Q: The target is the epsilon subunit of Enterococcus F0F1 ATP synthase: MKLSLISPEGLHYEQEVEGFVFDSRTGQKTVLADQIETLSFFNFTKLSILSDEVSDIFYIALGYVLVKENESKIVAKLVSKEEEETEKRYQRLTKRTQKDEIE

The starting design is an 82-residue minibinder: SREAARELLDEMLEIVLLAAQSRSRSVRRSLTPLVRAYDSIATAFVEGKASDEQIIREAKEFLDRAFEEHDDLEEAYEALQQ

Folding the sequences together gives this model.
């Protein structure tokens, strides 16, 4: 299955993979080859890529996963390999929404 | 320019994310078409298969159409701007 990870800044990953795991808004999802077409959205999550080689990990925020027959496209506003940096940027972008519970 | 195209793609993604959170039935019905349109334009940009000017033109058309069809998306987007 081909996996592409992109943001407005550019292409971050493009490889043939066995699958990947992420936390959608409705819960953790594992995507494997030959799944039905789906669209999922995520807030902030680790992206664990399942391959025959060393597993790749990204931290992504504010985007979607579009799964097709043998291709998956992940689009995110925030992508990096650094968990803390990405999470802080995510919280900065969403702090107004997350703080509504105080008021 | 390439920076201008990137800025528009970021704006388009914000619109898609706002649509995903909308409680409007008409907006929610447009969500999959909006995602597919964004995905096509963003893919062309990152793969270099279209000029920056073509990407900018298509991005502006996306935004114009989205705001024309959904006043509540335009209001939500403007509320996020200063």
């Amino acid at each position: 299955m081909k996996l592409s990870l992109i943001s407005p800044e550019g292409l971050h990953y493009e490889q043939e993979v066995e699958g990947f795991v992420f936390d959608s808004r409705t819960g953790q999802k594992t995507v494997l080859a030959d799944q039905i077409e789906t669209l999922s959205f995520f807030n902030f999550t680790k992206l664990s890529i399942l391959s025959d080689e060393v597993s790749d990990i990204f931290y992504i925020a504010l985007g979607y996963v579009l799964v097709k027959e043998n291709e998956s496209k992940i689009v995110a506003k925030l992508v990096s390999k650094e968990e803390e940096e990405t999470e802080k940027r995510y919280q900065r972008l969403t702090k107004r929404t997350q703080k509504d519970e105080i008021e | 320019s390439r920076e201008a195209a990137r800025e528009l793609l970021d704006e388009m993604l914000e619109i898609v994310l706002l649509a995903a959170q909308s409680r409007s039935r008409s907006v929610r019905r447009s969500l999959t078409p909006l995602v597919r349109a964004y995905d096509s334009i963003a893919t062309a940009f990152v793969e270099g298969k279209a000029s920056d000017e073509q990407i900018i033109r298509e991005a502006k058309e996306f935004l114009d159409r989205a705001f024309e069809e959904h006043d509540d998306l335009e209001e939500a987007y403007e509320a996020l701007q200063q």

How does it sit on the target?

A: Every structure and binding effect described here is computed, not measured. The binder lays two helices across the target's strands. On helix 1, L13, V16, L17 and A20 cover a patch including target P8, F41, Y64 and V75, while D10 and E14 pair with target K77. On helix 2, V35, Y38 and D39 surround target Y64, and V46 reaches target I6 and G10.

Q: Does the first trial, V46M, gain or lose affinity?

A: It loses predicted affinity. Methionine keeps target I6 but leaves G10, and hydrogen bonds to target K77 and Y64 disappear. The longer side chain may fit this edge poorly.

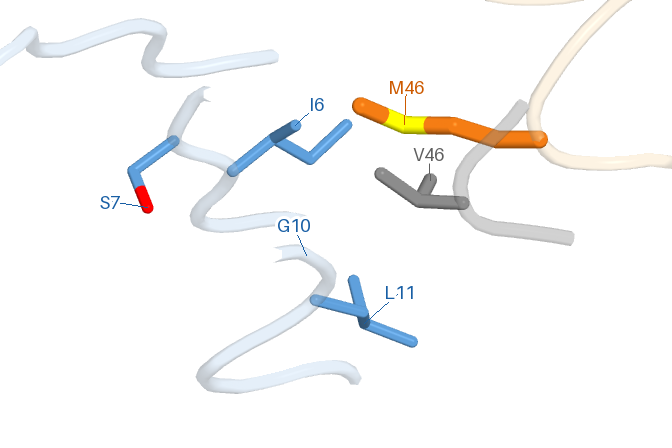
V46M beside target I6, S7, G10 and L11, with the old side chain gray, the new one orange and target residues blue. Each close-up shows one of several predicted models, with close polar atoms joined by dashes; the text counts only contacts that most of the models share.

Q: Is R6Q/L9A/D39T likely to strengthen binding?

A: No, it is predicted to be neutral. Binder Q6 still rests against target P8 and E9, and position 9 stays marginal. T39 gives up the salt bridge to target K73 but keeps the packing and the hydrogen bond to Y64, which may suffice.

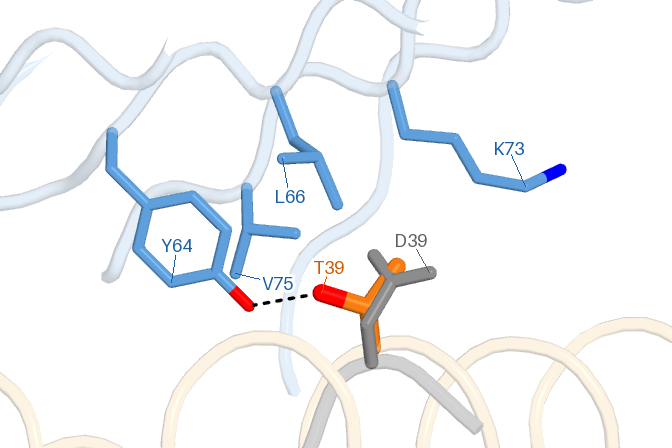
D39T with target Y64, L66, K73 and V75.

Q: Is L13M/A20Y/D39S/A79Q a stronger binder, a weaker one, or no change?

A: A weaker binder, by prediction. M13 loses target P8 and K77 while gaining A76. S39 still hydrogen-bonds to target Y64 but no longer reaches L66 or K73. These losses may outweigh Y20's new contact with target R25.

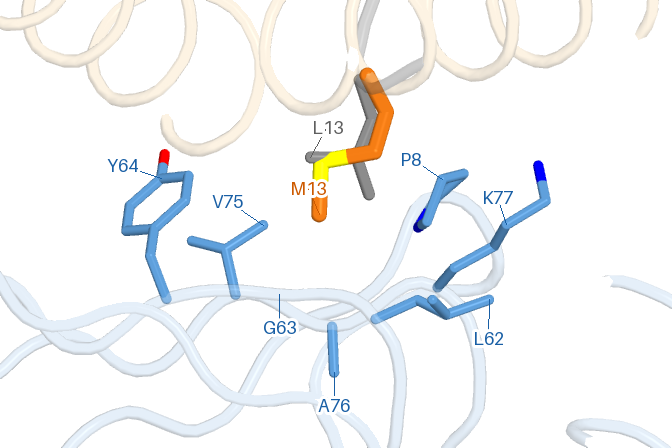
L13M among target P8, Y64, V75, A76 and K77.

Q: Does A79Q alone gain or lose affinity?

A: Neither; modelled affinity is conserved. This helix 4 position makes no lasting contact either way, so the previous loss probably comes from the other mutations.

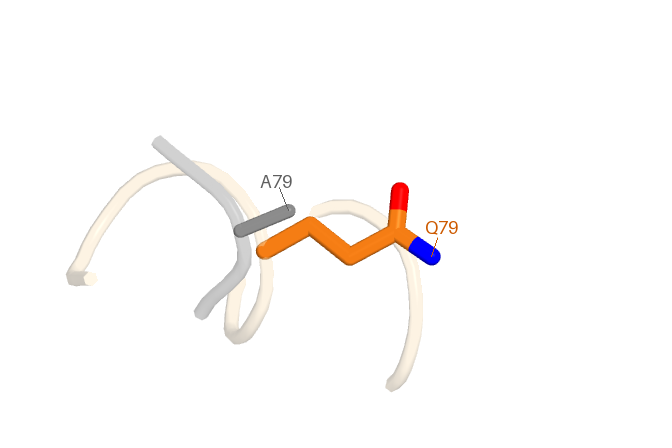
A79Q, with no target residue near enough to draw.

Q: Is R6V/R36A/L80W likely to bind more tightly?

A: No, the expected effect is neutral. V6 retains target P8 and E9, and W80 only grazes the target. Removing binder R36 ends both a salt bridge to target E37 and an approach to positive K68, changes that may cancel.

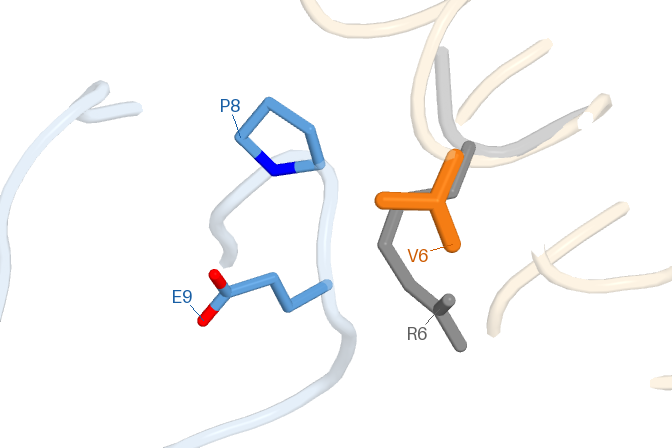
R6V next to target P8 and E9.

Q: Where does L9D/L13A/A20L/Y38M fall: stronger, weaker or unchanged?

A: Far weaker in the prediction. The variant cannot be placed reliably, so there are no new contacts to interpret. Binder L13 and Y38 both cover target Y64 and V75 in the current lead, and replacing them together plausibly strips that hydrophobic center.

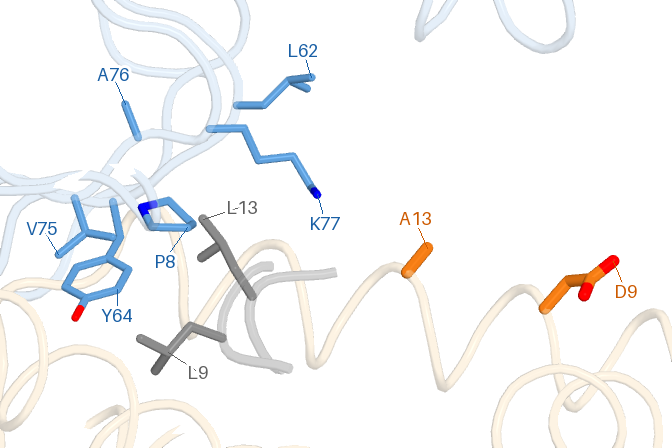
L13A and L9D laid onto the earlier pose, near target P8, Y64, V75 and K77.

Q: Does L17V/A20F/L31A/L80I gain or lose affinity?

A: It loses computed affinity. F20 reaches target R25, F41 and G63, but the binder shifts, and its residues 16 and 17 both leave target F41. The added ring apparently cannot make up for the disturbed packing.

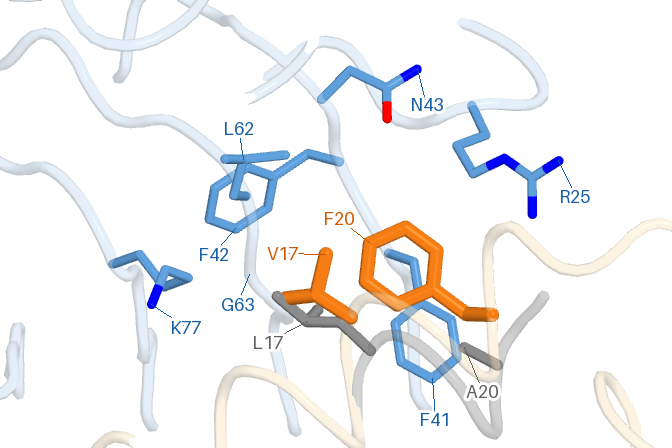
A20F and L17V with target R25, F41, L62, G63 and K77.

Q: Is L9I/E14K/L17I/L31T likely to strengthen binding?

A: No, it is predicted to weaken it greatly. Binder E14K turns a salt bridge with target K77 into a meeting of positive charges, and I17 loses target F41 and K77. Repulsion and poorer packing probably both contribute.

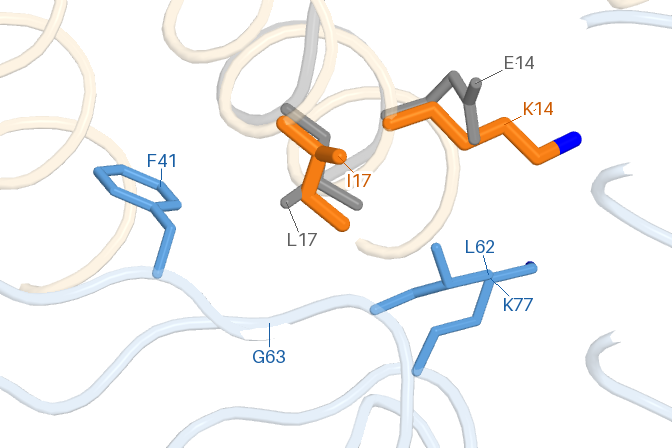
L17I and E14K facing target F41, L62, G63 and K77.

Q: How would you sort A42L: stronger, weaker or no change?

A: Stronger, as modelled. Alanine on helix 2 only skims target I6, whereas leucine settles against I6 and V75, seemingly filling a hydrophobic gap, although binder Y38 leaves target V75. This variant replaces the starting design as the current lead.

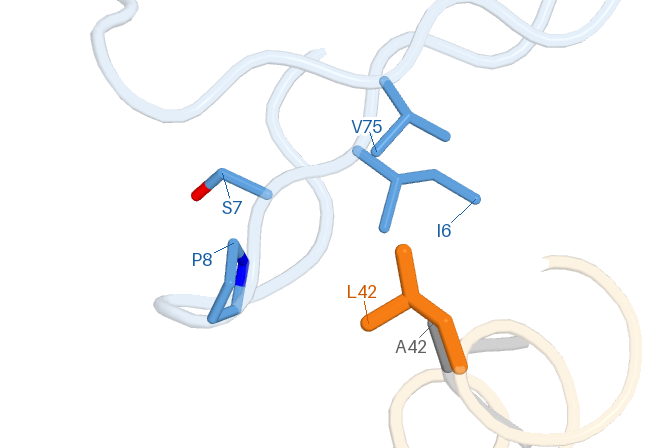
A42L with target I6, S7, P8 and V75.

Q: Does adding T32R/R36E/D39T gain or lose affinity?

A: It gains predicted affinity, and all three mutations carry forward. Binder position 36 switches its salt bridge from target E37 to K68, R32 comes loosely alongside target E37, and T39 keeps the hydrogen bond to target Y64. Helix 2 may now match the local charges better, though no mutation is isolated.

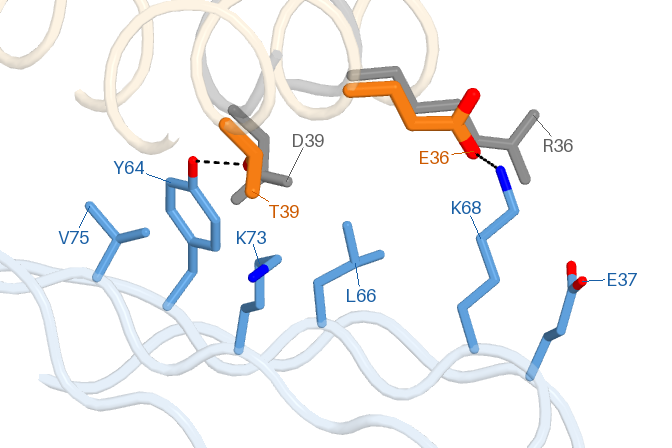
D39T and R36E near target E37, Y64, L66, K68 and K73.

Q: Is L9A likely to strengthen binding?

A: No, it computes as neutral and is not kept. Alanine touches target P8 as leucine does, suggesting that bulk is unnecessary here.

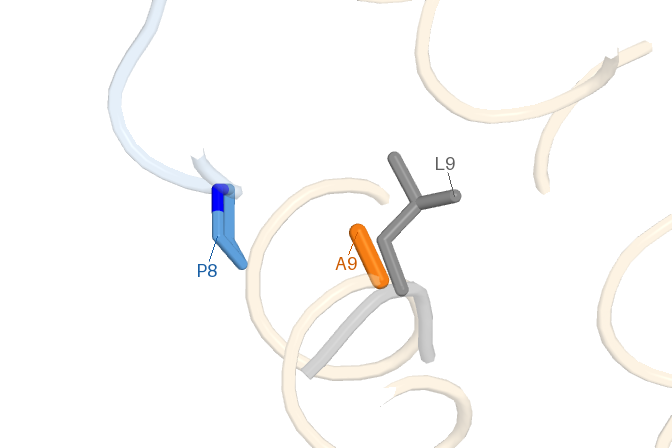
L9A beside target P8.

Q: Is L9A/I15V/A20G/R25P stronger, weaker or unchanged?

A: Stronger in the model, and it becomes the current lead. G20 trades packing against target F41 for a backbone hydrogen bond to target R25, perhaps because glycine allows a closer approach. L9A alone is neutral, but binder V15 and P25 could act through helix shape despite lacking stable target contacts, so the credit stays uncertain.

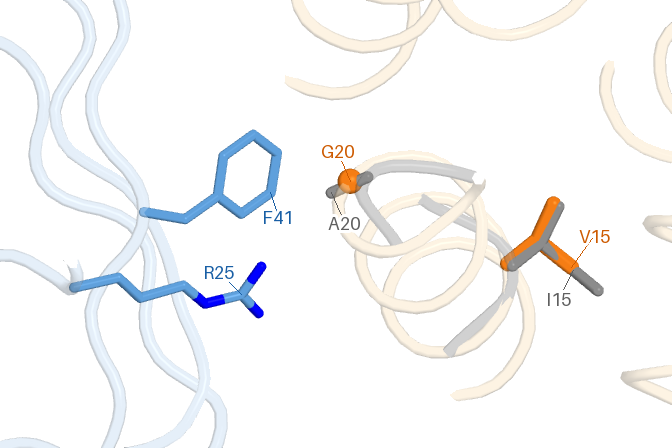
A20G and I15V with target R25 and F41.

Q: Does binder E14D gain or lose affinity?

A: Neither; expected affinity holds, and the current lead stays. The shorter acid still pairs with target K77, suggesting that charge matters more than length.

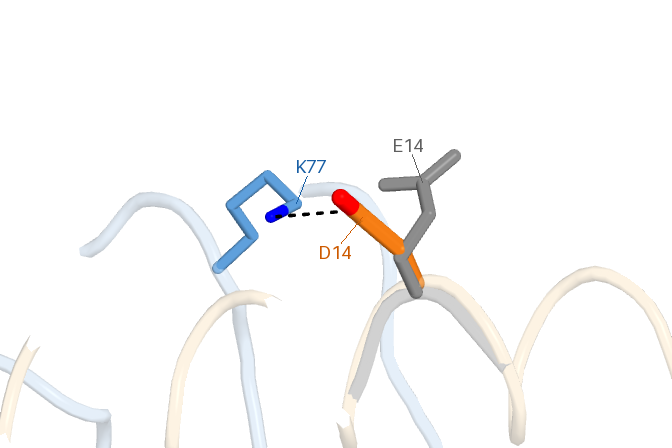
E14D opposite target K77.

Q: Is Y38F/V46T/E47K likely to improve binding?

A: No, the prediction is neutral. F38 stays against target Y64 without the hydroxyl, while T46 keeps target G10 but loses I6. K47 turns repulsion from target E14 into a salt bridge but approaches target K2, possibly offsetting the benefit.

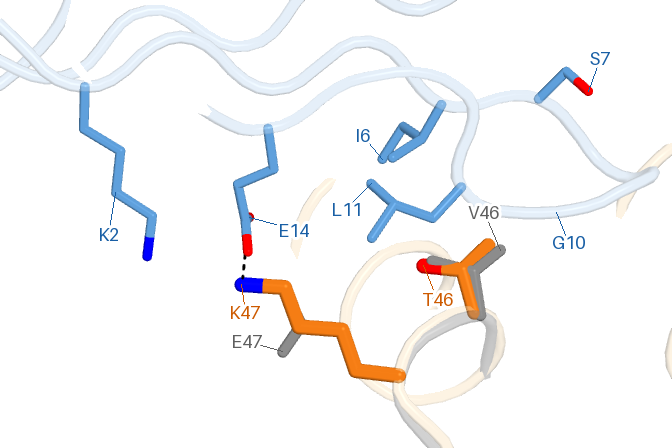
V46T and E47K near target K2, I6, G10 and E14.

Q: Which bin suits M12A/V46T/E68R: stronger, weaker or no change?

A: No change in predicted binding. Binder positions 12 and 68 have no persistent target partner. Threonine, shaped much like valine, here keeps both target I6 and G10.

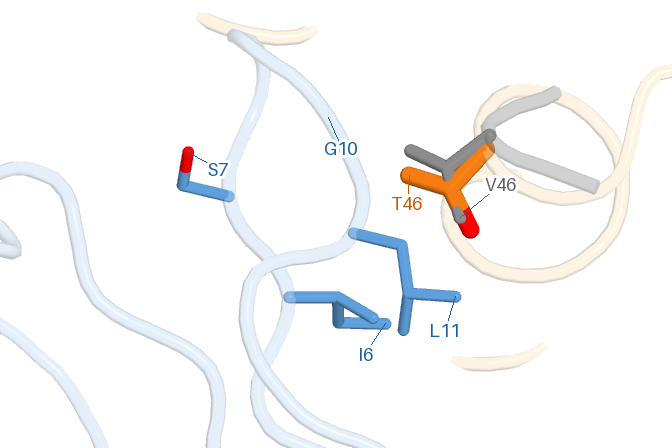
V46T with target I6, S7, G10 and L11.

Q: Does V46T/E47K/A79R gain or lose affinity?

A: Neither; computed affinity is about the same. T46 preserves valine's contacts, R79 stays off the interface, and K47 again meets both the acidic target E14 and the basic K2.

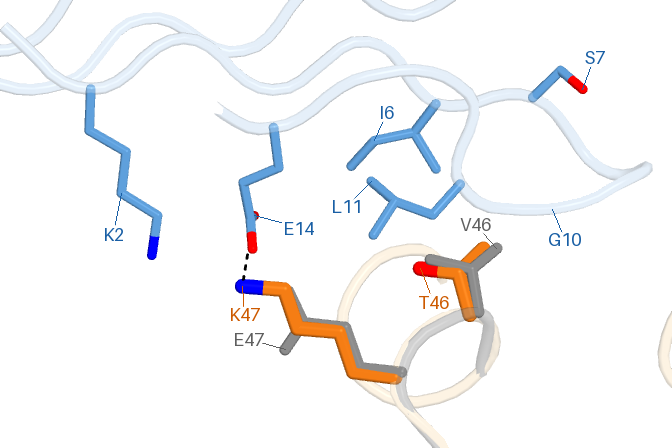
V46T and E47K alongside target K2, I6, G10 and E14.

Q: Is E36D/V46I/L80I likely to strengthen binding?

A: No, it is modelled as neutral. I46 exchanges target I6 for L11, I80 makes no regular contact, and D36 loses the salt bridge to target K68. The contacts do not explain why that loss is tolerated.

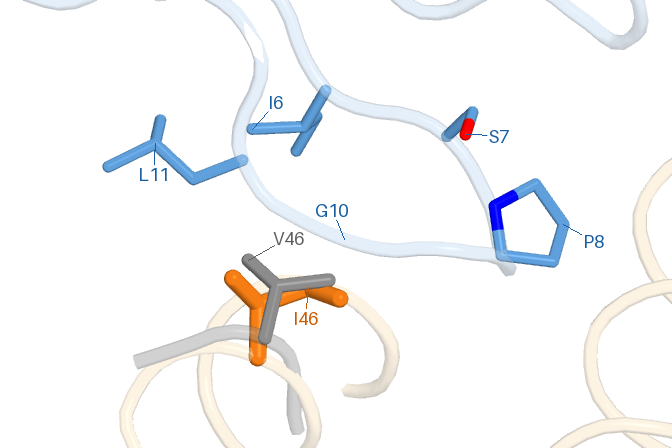
V46I among target I6, S7, P8, G10 and L11.

Q: Which design comes out best overall?

A: The one carrying L9A/I15V/A20G/R25P/T32R/R36E/D39T/A42L, predicted to bind far better than the start, with a confidently modelled interface.

Its sequence is: SREAARELADEMLEVVLLAGQSRSPSVRRSLRPLVEAYTSILTAFVEGKASDEQIIREAKEFLDRAFEEHDDLEEAYEALQQ

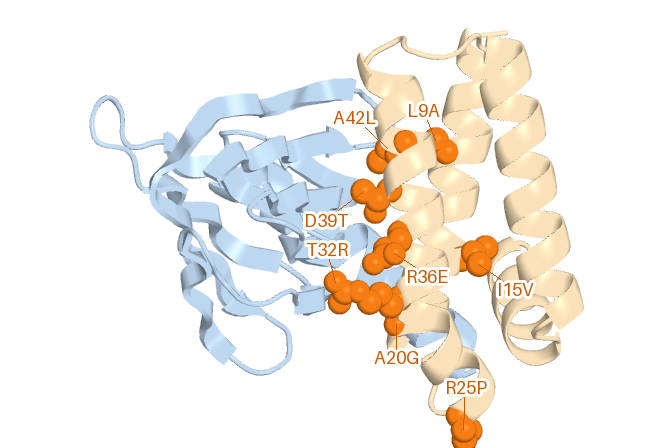
The final complex, with the target pale blue, the binder pale orange and side chains that differ from the start as orange spheres.

Q: What does this target want from a binder?

A: The predictions favor hydrophobic cover across its strands: binder L13 against target P8 and V75, V16 and L17 against target F41, L31 and V35 against target L39, and an aromatic at 38 against target Y64. Leucine at 42, reaching target I6 and V75, is the only gain traced to a single mutation.

Around that core, they favor acids at binder 10 and 14 for target K77, and aspartate or threonine at 39 to hydrogen-bond with target Y64 while reaching K73. Position 46 suits a beta-branched residue: valine, threonine or isoleucine. Binder R32 and E36, paired in the final design with target E37 and K68, and G20, bonded to target R25, are favored as parts of combinations.

The predictions argue against methionine at binder 46. With less certainty, because these mutations come in groups, they also disfavor a positive charge at 14, replacing L13 or L17, and bulky side chains at 20.